# A minibinder for 5-carboxymethyl-2-hydroxymuconate isomerase

The target is 5-carboxymethyl-2-hydroxymuconate isomerase from Micromonosporaceae.

Target sequence: MPQIVVSYSADLEAHLDRAGFARKLHESASPMINAKLQDFKTRFLPIGEYVIGTGEESDRLLHVDFGLLDGRTEEIRERVGELVLELLRESLAEDAPPPVHITVEVREMHRGSFRKHITG

Starting binder sequence: ASESEKEAARAKIDYFKAEATYYAKIILELAKGGSDGEFSPEVKAYQAKYFYYFDRYMAYRRLLKELNQ

The two are predicted to dock like this:
Amino acid sequence: MPQIVVSYSADLEAHLDRAGFARKLHESASPMINAKLQDFKTRFLPIGEYVIGTGEESDRLLHVDFGLLDGRTEEIRERVGELVLELLRESLAEDAPPPVHITVEVREMHRGSFRKHITG
Amino acid sequence: ASESEKEAARAKIDYFKAEATYYAKIILELAKGGSDGEFSPEVKAYQAKYFYYFDRYMAYRRLLKELNQ
């Protein structure tokens, strides 16, 4: 039940292949963490106001919070983090205004309290 | 970089992607009746093969990007 949140400086929108990132991530991570492809949910949050460090201008952020249910090993979580970072670097156009601070956190979600329902 | 070098890198990308995809399908088939994140010894064995081919697929993608610069 991976819950993935991509937060990015709003003016990166034209420089970030969001659909390509999500597709590649879902396809690559599914066998890596043994989660069903259809259970991956990626959302994209453009951020209009943020501060990096001292708040001097021009720095931009691109951060992924990759949530997965607990029970995987540390090695699997580390591989997921590496995968996400590499796909982010590939999905960000070379002409994106530097510097862009690219970060990834892999977060364990509590399995015992997780609930899911699909309407229909 | 020469067009011959780029063509060789593309061939490696295709090969490693095809192999990684093959093992990904096996893992997903084994997981159909299982729980999220279940790691049977059989799944772990196929994941090791998937990691081997996937890592090389990504390495050659990086190489091709460098050759195009």
């Amino acid at each position: 039940m991976p819950q993935i949140v991509v937060s990015y400086s709003a003016d990166l929108e034209a420089h970030l292949d969001r659909a390509g990132f999500a597709r590649k991530l879902h396809e690559s991570a599914s066998p890596m963490i043994n989660a069903k492809l259809q259970d991956f949910k990626t959302r994209f949050l453009p951020i209009g106001e943020y501060v990096i460090g001292t708040g001097e201008e021009s720095d931009r952020l691109l951060h992924v919070d990759f949530g997965l249910l607990d029970g995987r090993t540390e090695e699997i979580r580390e591989r997921v983090g590496e995968l996400v970072l590499e796909l982010l670097r590939e999905s960000l156009a070379e002409d994106a205004p530097p510097p862009v601070h690219i970060t990834v956190e892999v977060r364990e979600m509590h399995r015992g309290s997780f609930r899911k329902h699909i309407t229909g | 970089a020469s067009e011959s070098e780029k063509e060789a890198a593309r061939a490696k990308i295709d090969y490693f992607k095809a192999e990684a995809t093959y093992y990904a399908k096996i893992i997903l088939e084994l997981a159909k009746g299982g729980s999220d994140g279940e790691f049977s010894p059989e799944v772990k064995a196929y994941q090791a093969k998937y990691f081997y081919y996937f890592d090389r697929y990504m390495a050659y993608r990086r190489l091709l990007k460098e050759l195009n610069q």

Every structure here is a computer model, and every effect on binding is predicted from those models rather than measured.

## The second helix and the adjoining loop

The first variant gives the binder tyrosine in place of Phe39, arginine in place of Phe51 and isoleucine in place of Phe54. Its predicted affinity is far lower than that of the starting design, our initial baseline. In that design, loop residue Phe39 rests against the target's Ile33, Asn34 and Arg72. On the binder's second helix, Phe51 covers target Met32, Ile76 and Arg79, and Phe54 covers Ser28, Met32 and Leu83. The variant has no reliable binding pose. Arginine plausibly suits a greasy patch beside Arg79 poorly, but the three effects cannot be separated.

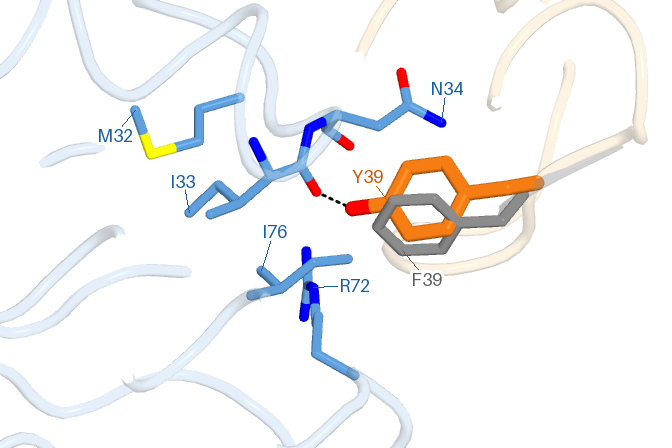
Tyrosine in place of Phe39 near target Ile33, Asn34 and Arg72, with the old side chain gray, the new one orange and target residues blue. These views use one predicted model apiece and draw its polar contacts as dashes; the text counts only contacts that most of the models share.

Lysine in place of the binder's Phe54, made alone, is predicted to be harmful. Again the model cannot place the binder with confidence. The likely reason is that target Met32 and Leu83 lose a broad nonpolar partner and are offered a charge, which is costly to take out of water.

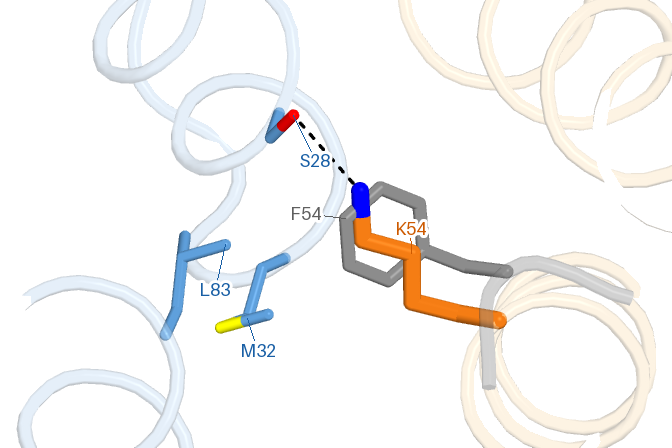
Lysine in place of Phe54, with target Ser28, Met32 and Leu83.

Phenylalanine in place of the binder's Glu38, together with glutamate in place of Tyr50, is far inferior by the score. In the baseline, Glu38 hydrogen-bonds through its backbone to target Asn34. Tyr50 lays its ring on target Pro31 and Met32 and hydrogen-bonds to the backbone of Ser28. Glutamate has no ring and normally cannot donate that bond, but with two substitutions and no trustworthy pose, this explanation is tentative. The starting design remains the baseline.

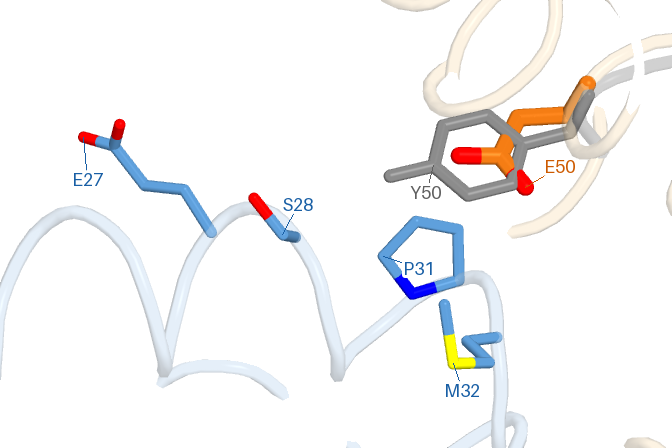
Glutamate in place of Tyr50, laid onto the earlier design's pose, with target Glu27, Ser28, Pro31 and Met32.

## Where the first helix meets the loop

The next variant has phenylalanine in place of Leu28, isoleucine in place of Ala31 and isoleucine in place of Phe39. Predicted affinity is higher, and this becomes the baseline. The binder's Phe28 meets target Pro31, where leucine met Ser30. Ala31 only grazed target Asn34 and Lys36, whereas Ile31 sits against Asn34 and Ala35. Ile39 gives up the old ring's contacts and just brushes Asn34.

Elsewhere, the backbone of binder Gly34 gains a hydrogen bond to target Lys36, while Glu38 loses its bond to Asn34 and Tyr50 its contact with Met32. A closer fit at position 31 may contribute, but the gain belongs to the set.

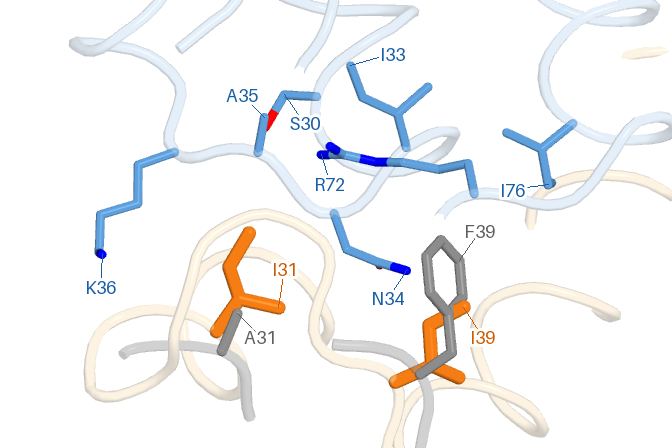
Isoleucines in place of Phe39 and Ala31, with target residues including Ile33, Asn34, Ala35 and Arg72.

Arginine in place of the binder's Lys32 leaves predicted affinity about the same and is not kept. Both side chains are positive, and both make only glancing contact with target Lys36.

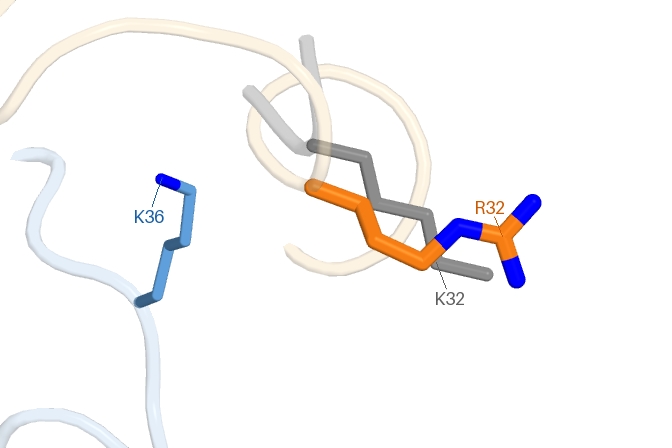
Arginine in place of Lys32, beside target Lys36.

## Charged positions and the loop backbone

Glutamine in place of Lys12, with lysine in place of Arg61, is superior by the score, and both enter the baseline. Binder position 12, in the first helix, has no lasting contact with the target in either form. On the second helix, Arg61 made a salt bridge with target Glu90 but also lay near the positive target Lys24. Lys61 keeps the bridge without that close approach. Reduced repulsion is a reasonable explanation, although neither substitution is tested alone.

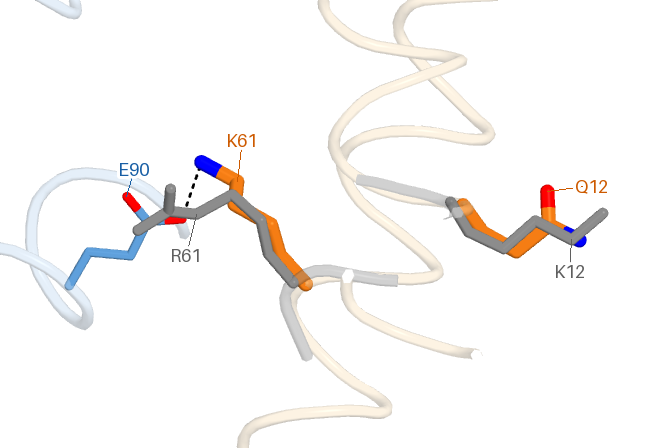
Lysine in place of Arg61 and glutamine in place of Lys12, with target Glu90.

Leucine in place of the binder's Gly34 is predicted to be helpful and is carried forward. The contacts do not show why, since both residues make the same backbone hydrogen bond to target Lys36. Leucine allows fewer backbone conformations than glycine, so it may steady the loop.

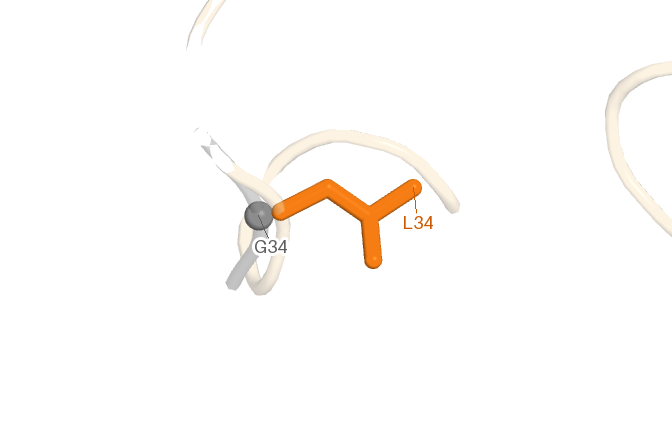
Leucine in place of Gly34, with no target residue close enough to draw.

## Along the two helices

With lysine in place of the binder's Ala45, predicted affinity is essentially unchanged. This second-helix position makes no steady contact with the target before or after, so the new charge has no partner there.

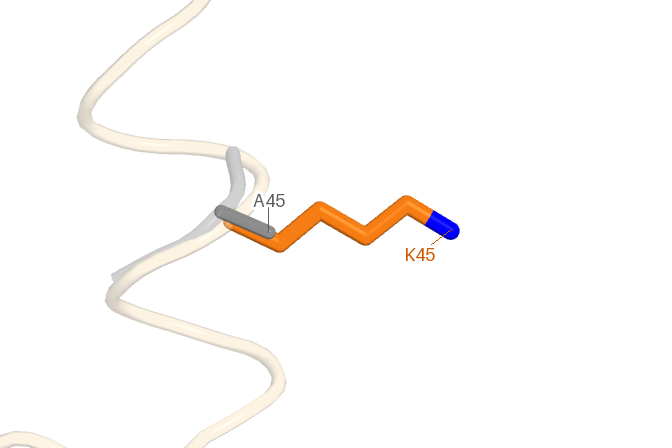
Lysine in place of Ala45, with no target residue close enough to draw.

Combining lysine in place of Ala45 with alanine in place of Ser4 and phenylalanine in place of Tyr22 is predicted to be harmless, but no help. The latter two each remove a hydroxyl from the binder's first helix, and none of the three positions engages the target.

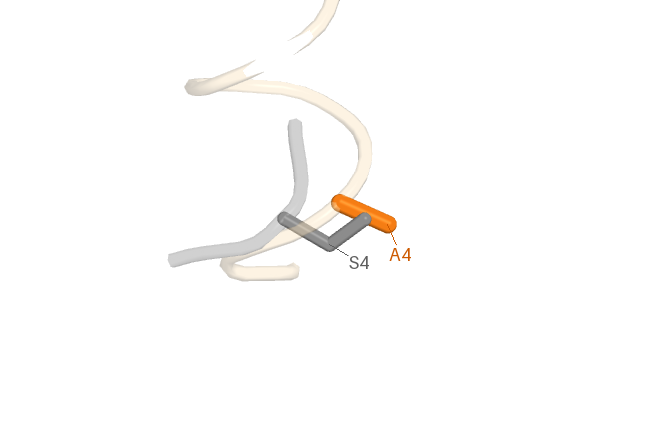
Alanine in place of Ser4, with no target residue near enough to show.

Glutamate in place of the binder's Ala48 is level with the baseline by the score. Although it lies between the interface residues Gln47 and Phe51 in sequence, neither side chain holds a contact with the target. Helical residues point in different directions, so neighbors can have very different jobs.

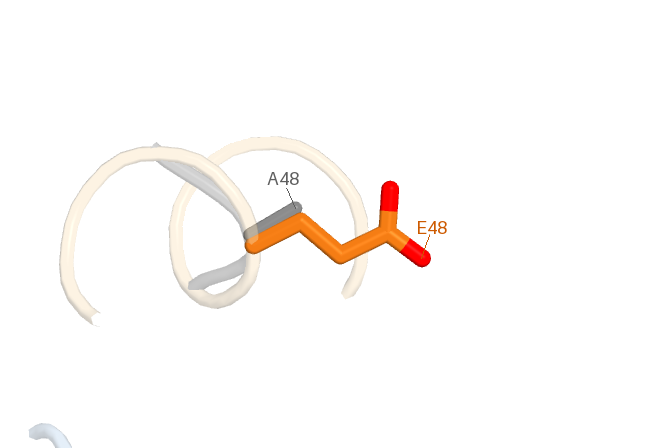
Glutamate in place of Ala48, with no target residue near enough to show.

Methionine in place of the binder's Asp55 also makes little difference to predicted affinity. Aspartate's salt bridge with target Arg79 gives way to methionine lying along Glu82, Leu83 and Glu86. Contacts shift farther away too. The backbones of binder Ser35 and Glu38 gain hydrogen bonds to target Asn34, and binder Asp36 nears the like charge of target Asp39. Binder Phe28, Ile31 and Leu34 lose contacts with Ser30, Ala35 and Lys36, respectively. Gains and losses appear to cancel.

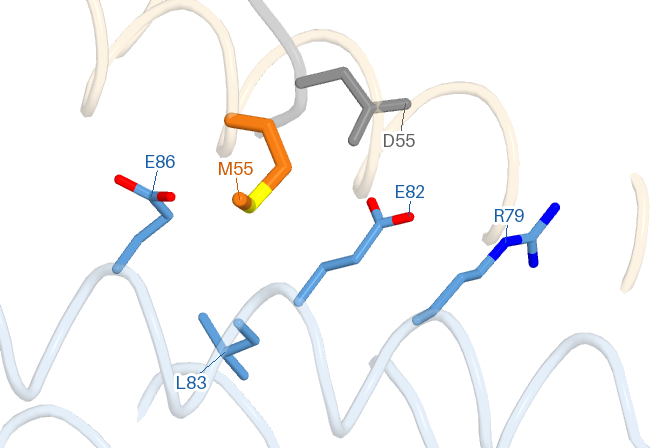
Methionine in place of Asp55, with target Arg79, Glu82, Leu83 and Glu86.

Glycine in place of the binder's Ala59 is predicted to be harmless. Glycine generally weakens a helix, but no cost shows here, and neither residue has a steady partner on the target. None of the variants in this section replaces the baseline.

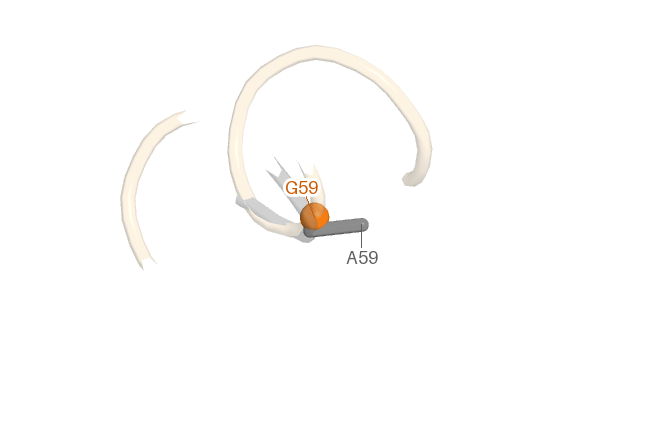
Glycine in place of Ala59, with no target residue close enough to draw.

## The loop and the helices on either side

Threonine in place of the binder's Glu38 lowers predicted affinity and is dropped. Both residues only skim target Asn34, and the variant even gains a salt bridge between binder Arg62 and target Glu86. The contacts leave this loss unexplained.

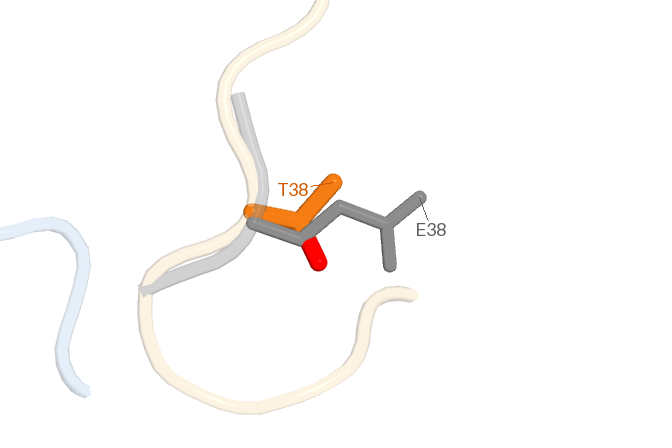
Threonine in place of Glu38, with no target residue close enough to draw.

Alanine in place of Ser4 and lysine in place of Ala45, now with Tyr22 intact, are neutral by the score and are not adopted. As before, both binder positions stay clear of the target.

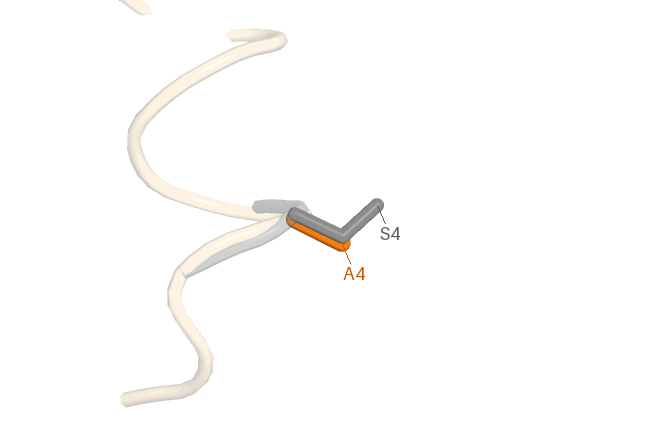
Alanine in place of Ser4, with no target residue near enough to show.

Leucine in place of Phe28, with arginine in place of Lys65, gives about the same predicted affinity, so the baseline stands. The binder's Leu28 keeps the contacts that phenylalanine makes in this baseline, with target Ser30 and Pro31, and adds Leu37. Arg65, on the second helix, forms a salt bridge with target Glu86 and leans on Arg89, but like lysine it sits near that residue's positive charge. Unless the two effects offset each other, position 28 does not need a ring.

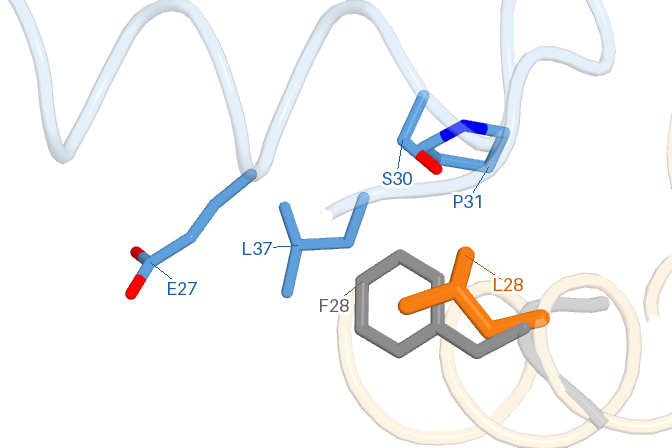
Leucine in place of Phe28, with target Glu27, Ser30, Pro31 and Leu37.

Tyrosine in place of Ile31, with alanine in place of Lys65, is predicted to be very harmful and is not kept. The binder's Tyr31 retains contact with target Asn34 and Ala35 and adds a hydrogen bond to the Asn34 backbone, while Ala65 removes the like charge near Arg89. Both look favorable, but the backbone of binder Asp36 loses its hydrogen bond to target Arg111. The bulky tyrosine may disturb the loop, though neither substitution is isolated.

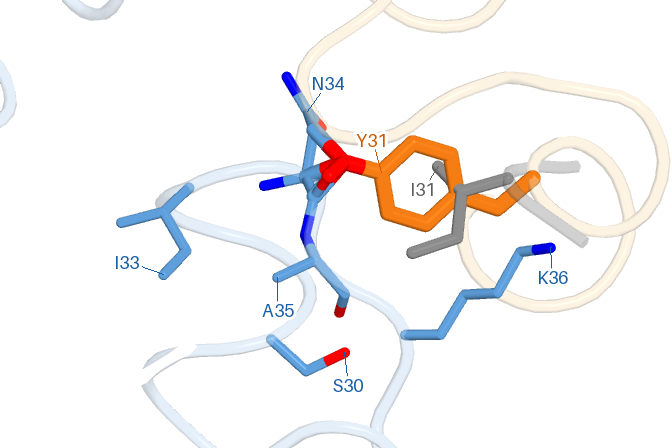
Tyrosine in place of Ile31, with target Ser30, Ile33, Asn34, Ala35 and Lys36.

## The whole interface

The best design carries Gln12, Phe28, Ile31, Leu34, Ile39 and Lys61. It is far superior to the starting design by the score, and its interface is modelled with confidence.

Final binder sequence: ASESEKEAARAQIDYFKAEATYYAKIIFELIKGLSDGEISPEVKAYQAKYFYYFDRYMAYKRLLKELNQ

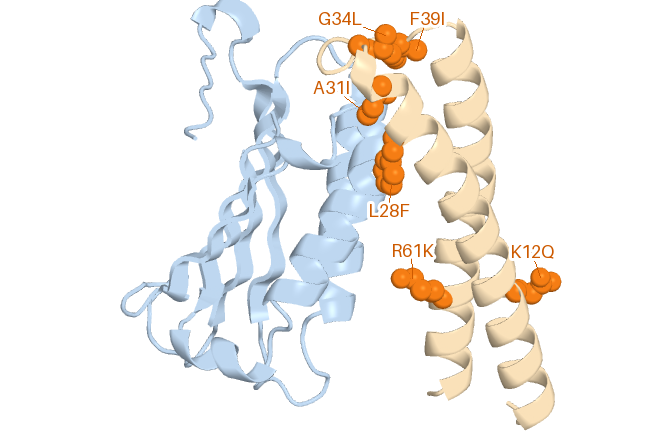
The final complex, with the target pale blue, the binder pale orange and side chains that differ from the start as orange spheres.

The predictions favor a nonpolar center, with binder Tyr50, Phe51 and Phe54 covering target Pro31, Met32, Ile76 and Leu83. Every variant that puts a charge in one of these positions is inferior by the score, although only position 54 is tested alone. Binder Ala24, Ile27 and either phenylalanine or leucine at 28 extend the cover over Pro31. Isoleucine at 31 fits against target Asn34 and Ala35, and tyrosine there warrants caution.

Polar contacts surround this center. Binder Asp36, never varied, pairs with target Arg72 and Arg111, while Gln47 and the backbone of Gly37 hydrogen-bond to the stretch from Pro31 to Asn34. In the binder's loop, the predictions prefer leucine to glycine at 34 and glutamate to threonine at 38. They favor a positive residue at 61 that reaches target Glu90 while avoiding Lys24, and accept either aspartate or methionine at 55. Substitutions at binder positions 4, 22, 45, 48 and 59 offer no predicted gain, and an added salt bridge or hydrogen bond does not by itself ensure higher predicted affinity.